Fitting a nanobody to an acidic face of a phage connector protein

This site posed a problem of mixed chemistry: glutamates, which are costly to strip of water, lay among hydrophobic helix side chains and beside a polar loop. A binder had to accommodate all three at once. The target was the phage gp6-like head-tail connector protein from Bacillales, and the binder was a 124-residue nanobody. Every structure, gain, loss and tie described here was computed, not measured.

Target sequence: MEPSIALRTRLRRLLNEVIPAGGTEANTNFTDAELDLILTESVDLNAAASTGWLEKAGLLEGEIESYTTGNESYDLTSLKDKLNHAMVMANKYAEMSAAAAAKTASGVMLRVCPPKVL

Starting nanobody: QVQLQESGGGLVQAGGSLRLSCAASGRTSGTHSVGWFRQAPGKEREFVAAIRLLYGVPYDADSVKGRFAISRDNAKNTVYLQMNSLKPEDTAVYYCAAFVGAKGFDDPDKAKYWGQGTQVTVSS

Structure prediction before any mutation:
Amino acid sequence: MEPSIALRTRLRRLLNEVIPAGGTEANTNFTDAELDLILTESVDLNAAASTGWLEKAGLLEGEIESYTTGNESYDLTSLKDKLNHAMVMANKYAEMSAAAAAKTASGVMLRVCPPKVL
Amino acid sequence: QVQLQESGGGLVQAGGSLRLSCAASGRTSGTHSVGWFRQAPGKEREFVAAIRLLYGVPYDADSVKGRFAISRDNAKNTVYLQMNSLKPEDTAVYYCAAFVGAKGFDDPDKAKYWGQGTQVTVSS
Repeated sequence: MEPSIALRTRLRRLLNEVIPAGGTEANTNFTDAELDLILTESVDLNAAASTGWLEKAGLLEGEIESYTTGNESYDLTSLKDKLNHAMVMANKYAEMSAAAAAKTASGVMLRVCPPKVL
Repeated sequence: QVQLQESGGGLVQAGGSLRLSCAASGRTSGTHSVGWFRQAPGKEREFVAAIRLLYGVPYDADSVKGRFAISRDNAKNTVYLQMNSLKPEDTAVYYCAAFVGAKGFDDPDKAKYWGQGTQVTVSS
């Protein structure tokens, strides 16, 4: 889809990546340019949000790996909970994108010609 | 462990160009960005530029925007800083830094790994 400031702002909200007051994009997990790339490669905003949550899961996986190899004594439960949450959100938005696509296909009157059974 | 090695510093006249290199070795998985900071005598380290490794997206400090360009060569595991239109104010030790987290790539306190630094001197 074509990126815009409005779409990027909405995507930041769906990802919980709003730039804090007095801050910059460097205070978030994504730069504006990275979000525009996600939007460009996505069919809709829900697909973009799904991709963004998958990227956040990848960041958390890398963070967990760095602690387990760094000989640091950390409770990783919080990071694993955040990882699980990111995966849940990614799946939620993927399902919302798929549901929108199915609704559009249904609008083409596919009900008149039922699928063949083999 | 990640090790970073800078090269390409030196003496150059104002208006000239230099290209700095930052070669990374060791296990770089989990590194999210690589950036350049600089420190002039008596000053704190200042953010110059960073490149995000996921999509190769650059981010430049306002003080160098349009003059410096950060880039990456994945095959060589090397990040470059092309410095053009150099000014005496650009004189500093330039440090390469690597970040595990995605946030704070412009904050030297958030860097996990540092190189040794390379001197850049711009004569007027």

Numbering runs sequentially along each chain and follows no antibody scheme. All mutations were in the binder, and each candidate was compared with the parent sequence, meaning the best design up to that point.

1. Y55->R changed a CDR2 tyrosine that lay against target E34, L37 and I38 and hydrogen-bonded to E55. This candidate was predicted to be a stronger binder and became the parent sequence. The arginine kept the contact with target L37 and formed salt bridges with E41 and E55. Pairing one long cation with two carboxylates probably outweighed the lost ring packing.

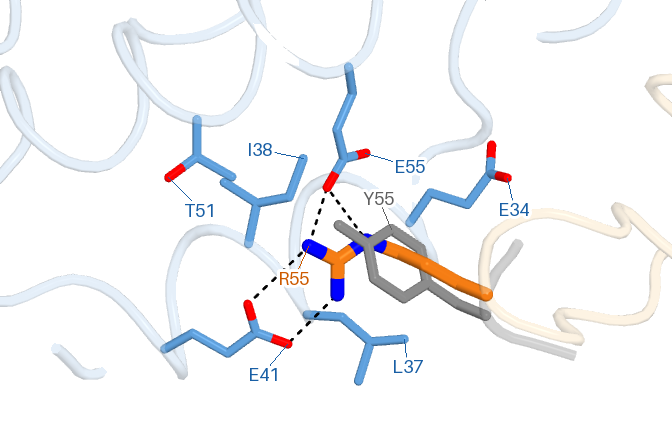
Y55->R, with the old side chain gray, the new one orange, and target residues including L37, E41 and E55 blue. The close-ups each come from a single predicted structure, whose polar contacts are dashed; the text counts only contacts that most of the models share.

2. F105->Y added a hydroxyl to a CDR3 ring resting on target A26 and T31. With it installed, the nanobody was modelled as an inferior binder. The tyrosine touched the same residues, but binder Y59 lost contact with target E25. The hydroxyl may have been awkward to accommodate without a partner.

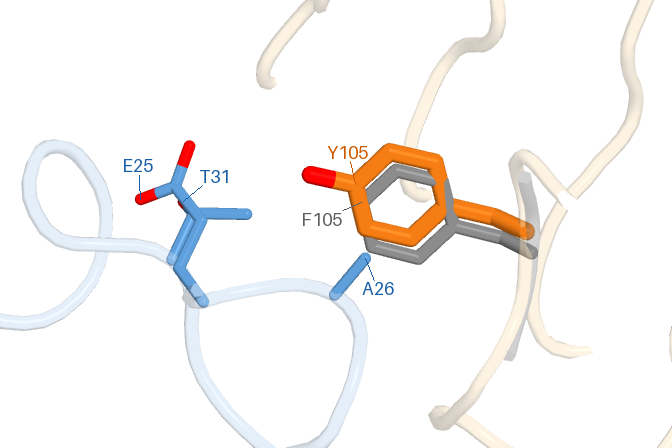
F105->Y with target E25, A26 and T31.

3. S29->D in CDR1 came with G101->F, K103->S and F105->H in CDR3. The serine had hydrogen-bonded to target E65, the glycine had grazed E63, the lysine had lain along N27, T28 and N29, and the phenylalanine had covered A26 and T31. Predicted binding was far lower. Binder F101 reached target E63, but the aspartate had no stable partner, the new serine kept only T28 and the histidine only A26. Charge repulsion and thinner loop packing were plausible causes, though neither was isolated.

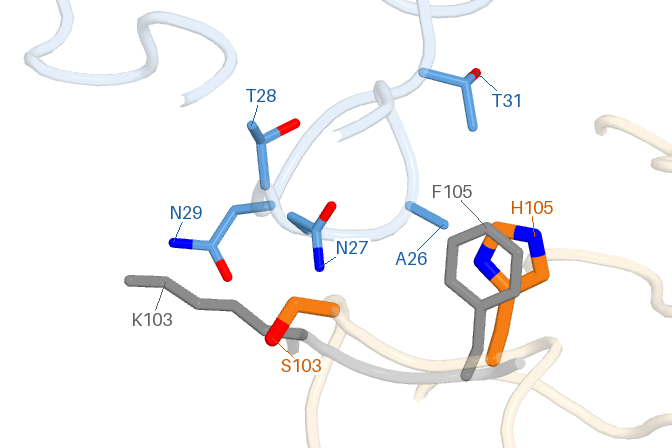
K103->S and F105->H with target A26, N27, T28, N29 and T31.

4. H32->N replaced a CDR1 histidine that touched target L59 and hydrogen-bonded to its backbone. Computed recognition of the target was about equal to that of the parent sequence, which was retained. The asparagine kept the packing without the hydrogen bond, suggesting that this bond contributed little.

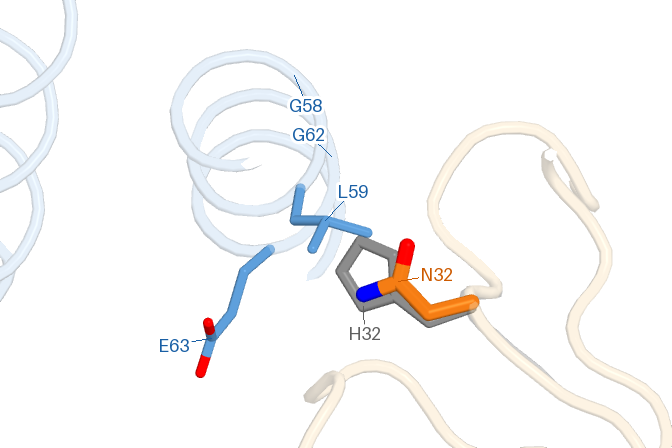
H32->N with target G58, L59, G62 and E63.

5. S29->V and F105->V replaced the serine bonded to target E65 and the ring over target A26 and T31. The predicted effect was a looser hold. Binder V29 leaned on target E65, while binder V105 had no lasting contact. New contacts from binder R27 and Y59 to target T69 and A26, respectively, did not compensate. Valine was probably too short to stand in for the ring, although the lost serine bond could also have mattered.

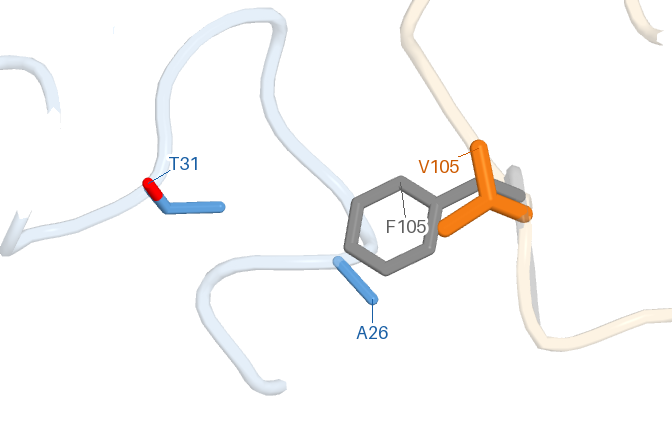
F105->V with target A26 and T31.

6. G30->T, R52->N, L54->Y and F105->M spanned all three CDRs. The CDR1 glycine had skimmed target G62. In CDR2, the arginine had bonded to the target's N29 backbone and paired with E34, and the leucine had touched E55. The phenylalanine had sat on target A26 and T31. Affinity was estimated to be far lower than the parent's. The threonine met target E65 and the tyrosine E55, but the asparagine offered only a hydrogen bond to E34, and the methionine hardly reached T31. Losing both salt bridge and ring was the likely cost.

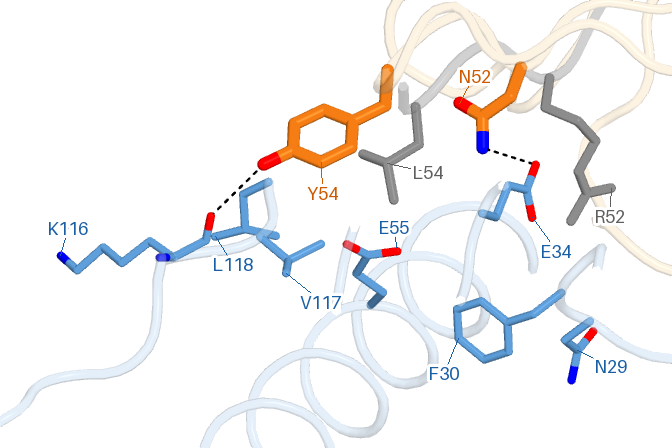
R52->N and L54->Y with target residues including N29, E34 and E55.

7. R27->I in CDR1 accompanied R52->M, R55->Q and Y59->H in CDR2. The arginines had formed salt bridges with target E65, E34, E41 and E55, and the tyrosine had touched E25. This candidate was predicted to be a much weaker binder. It could not be placed reliably on the target, so its contacts were unknown. Removing three positive charges opposite an acidic surface was a reasonable explanation.

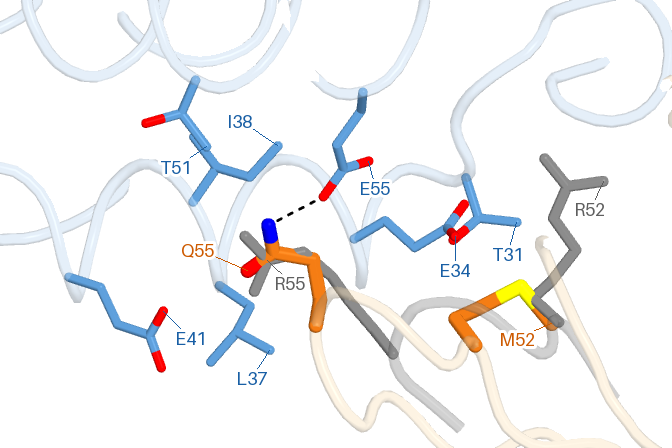
R55->Q and R52->M with target residues including E34, E41 and E55.

8. H32->Y, R55->Y, P58->T and K103->P came together. The histidine had contacted target L59, the arginine L37, E41 and E55, and the lysine N27 through N29, while the CDR2 proline had no regular partner. With these installed, the nanobody was expected to be a markedly inferior binder. Binder Y32 gained a hydrogen bond to target N29, but the new proline no longer touched that residue and the threonine stayed unengaged. Binder Y55 returned to target E34, L37 and I38 without salt bridges, which probably explained part of the drop.

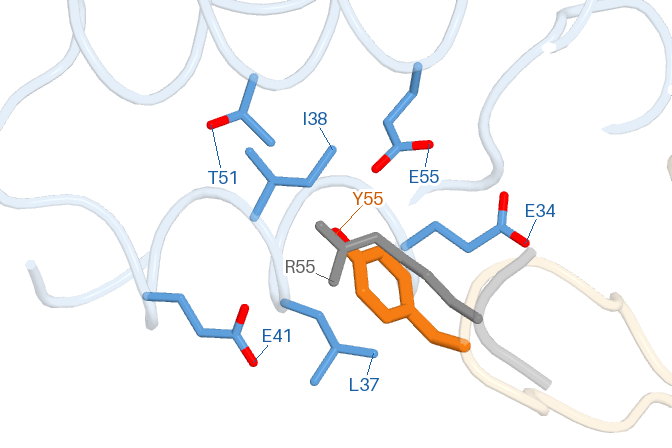
R55->Y with target E34, L37, I38, E41, T51 and E55.

9. R55->Y and F105->Y altered the arginine bridging target E41 and E55 and the ring on target A26 and T31. Computed binding was much lower. Binder Y55 recovered its original contacts and Y105 kept those of the phenylalanine, while binder Y59 moved from target E25 to T31. Candidates 1 and 2 had each shown one of these tyrosines to be the poorer option, so the penalties apparently accumulated.

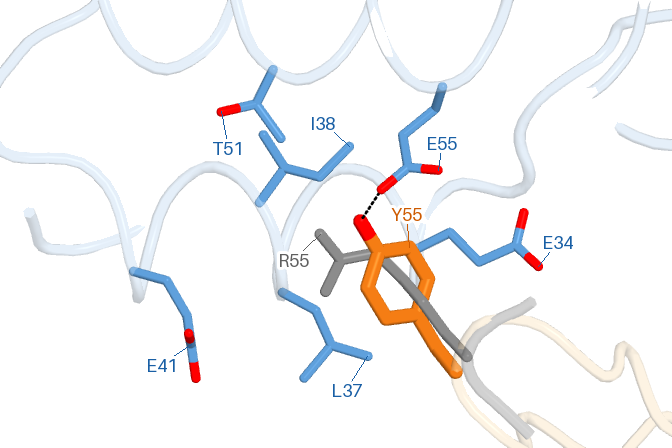
R55->Y with target residues including L37, I38, E41 and E55.

10. G30->N and G101->F put side chains on glycines that had only brushed target G62 and E63, respectively. Predicted recognition improved, and this became the parent sequence. The phenylalanine settled against target E63, whereas the asparagine just grazed E65. Added ring packing seemed the likelier source of the gain, but neither mutation was tested alone, and replacing glycines could also have stiffened the loops.

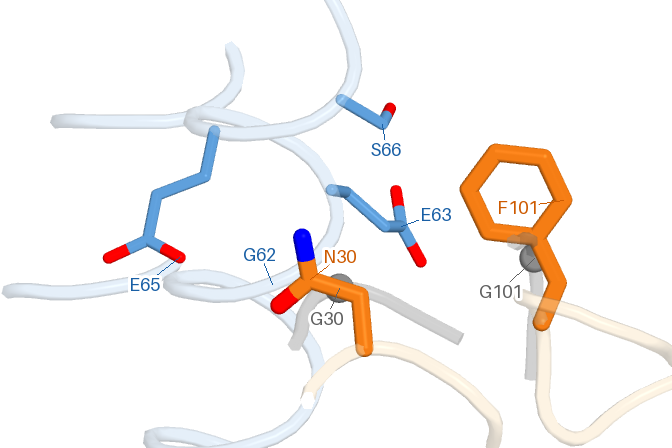
G101->F and G30->N with target G62, E63, E65 and S66.

11. L54->R changed the CDR2 leucine lying against target E55. The modelled hold was neither tighter nor looser, and the parent sequence stayed. The arginine kept the contact and added a salt bridge to target E55. Binder R55 already paired with that glutamate, so another charge may have done little beyond repaying its own desolvation.

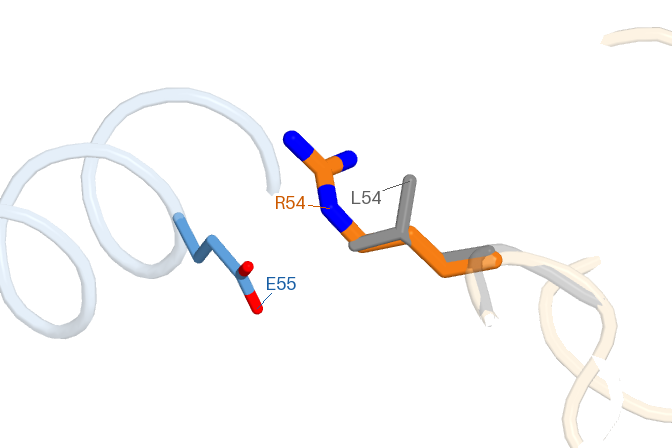
L54->R with target E55.

12. D106->N neutralized a CDR3 aspartate in glancing contact with target T24 and A26. Estimated affinity was close to the parent's, and the mutation was not kept. The asparagine made the same faint contacts, suggesting that charge mattered little at this edge.

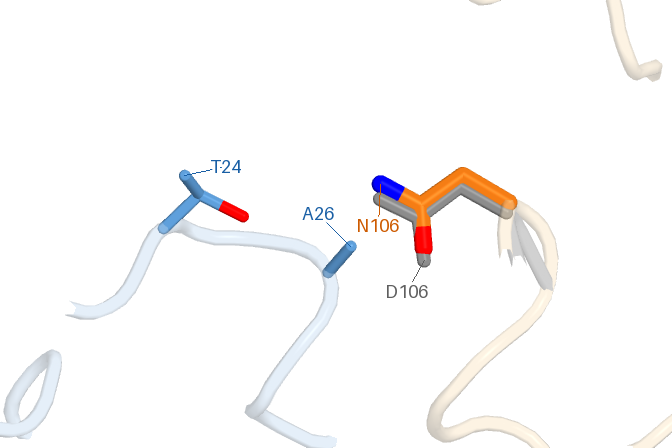
D106->N with target T24 and A26.

13. H32->N, R52->K, L54->R and A102->G were combined. The histidine had touched target L59, the arginine N29, T31 and E34, the leucine E55, and the CDR3 alanine N29 and L59. The candidate was predicted to be a stronger binder, and all four mutations entered the parent sequence. The lysine preserved the old arginine's interactions, and binder R54 paired with target E55. Binder N32 hydrogen-bonded to the backbone of target N29, and the backbone of binder G102 bonded to the same residue. The pose shifted: binder N30 gained a hydrogen bond to target E63, binder F101 left that glutamate, and binder K103 released target N27 and T28. H32->N and L54->R had each been neutral alone, so the gain probably came from the other mutations or from the combination.

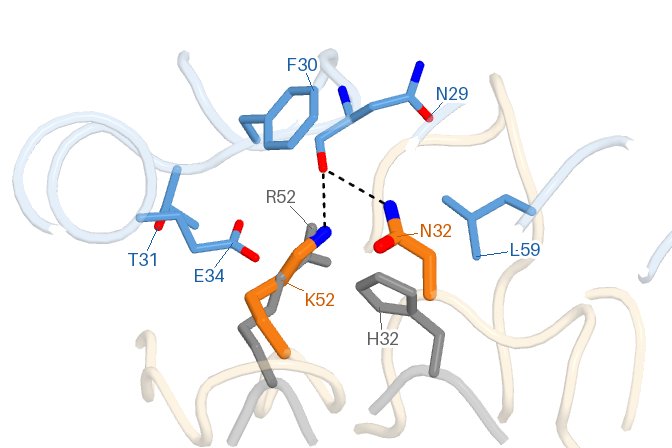
R52->K and H32->N with target N29, F30, T31, E34 and L59.

14. F101->R replaced the CDR3 ring, which now nestled among target N29, K56, L59 and L60. With arginine installed, the nanobody was modelled as an inferior binder. The arginine touched target L59 and L60 and formed a salt bridge with E63, but came close to the positive K82. Binder N30 also lost its hydrogen bond to target E63, and binder V100 and K112 lost their packing there. Repulsion and disturbed neighbors probably outweighed the new ion pair.

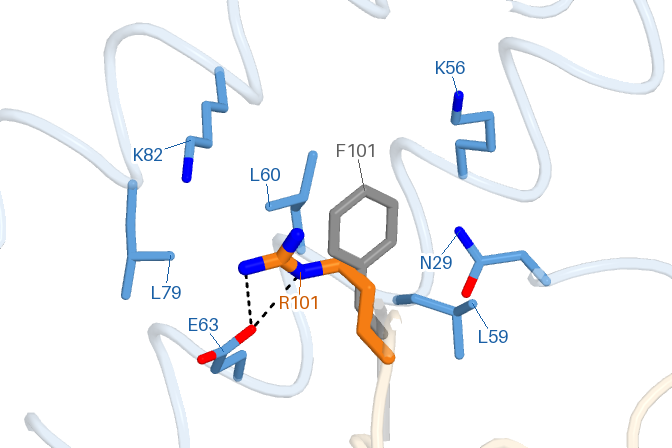
F101->R with target residues including L59, L60, E63 and K82.

15. N30->G and T31->F in CDR1 came with G102->S and K112->T in CDR3. The asparagine had engaged target G62 and E63, the threonine had skimmed L59, the glycine had bonded to N29, and the lysine had paired with E63 and bonded to S66. Predicted binding was far lower, so the parent sequence stood. In a shifted pose, binder G30, F31 and T112 made no persistent contacts. Binder S102 bonded to target N29, but binder N32 lost its contacts and R27 its salt bridge. The dismantled network around target E63 was a likely contributor.

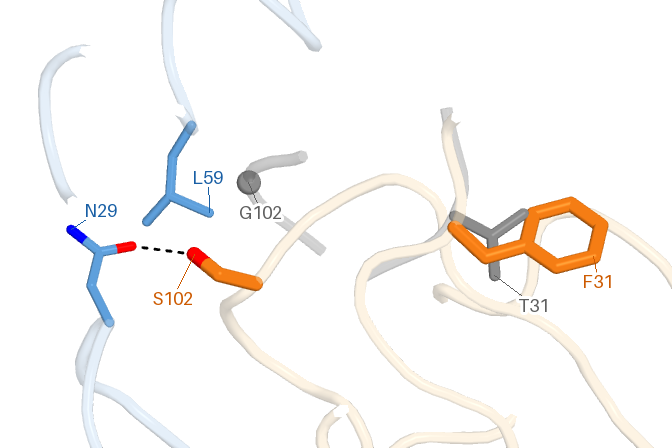
G102->S and T31->F with target N29 and L59, the old binder overlaid on the new pose.

The best design overall was candidate 13, predicted to bind far better than the start and with a confidently modelled interface. It carried G30->N, H32->N, R52->K, L54->R, Y55->R, G101->F and A102->G.

Final sequence: QVQLQESGGGLVQAGGSLRLSCAASGRTSNTNSVGWFRQAPGKEREFVAAIKLRRGVPYDADSVKGRFAISRDNAKNTVYLQMNSLKPEDTAVYYCAAFVFGKGFDDPDKAKYWGQGTQVTVSS

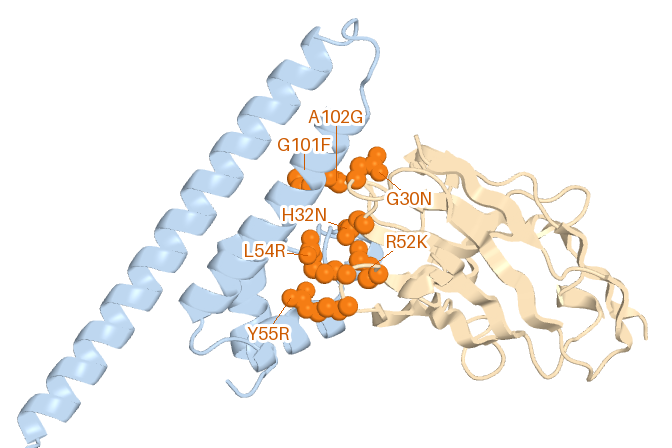
The whole final complex, with the target pale blue, the binder pale orange and side chains that differ from the start as orange spheres.

The predictions favored long, positive side chains aimed at particular glutamates. The clearest case was arginine at binder position 55, between target E41 and E55. Lysine or arginine at binder position 52 served target E34 and the N29 backbone. Binder K112 and R27 paired with target E63 and E65, although these and position 52 were changed only in groups. Binder position 54 tolerated leucine or arginine, and 106 aspartate or asparagine.

They also favored two phenylalanines in CDR3, at 105 over target A26 and T31 and at 101 against target L59 and L60. Compact hydrogen-bonding residues completed the best combination, with binder N30 facing target E63, and binder N32 and G102 facing target N29. The things to avoid, by these predictions, were removing the paired cations, replacing binder F105 even with tyrosine, and putting a positive charge at binder position 101, near target K82.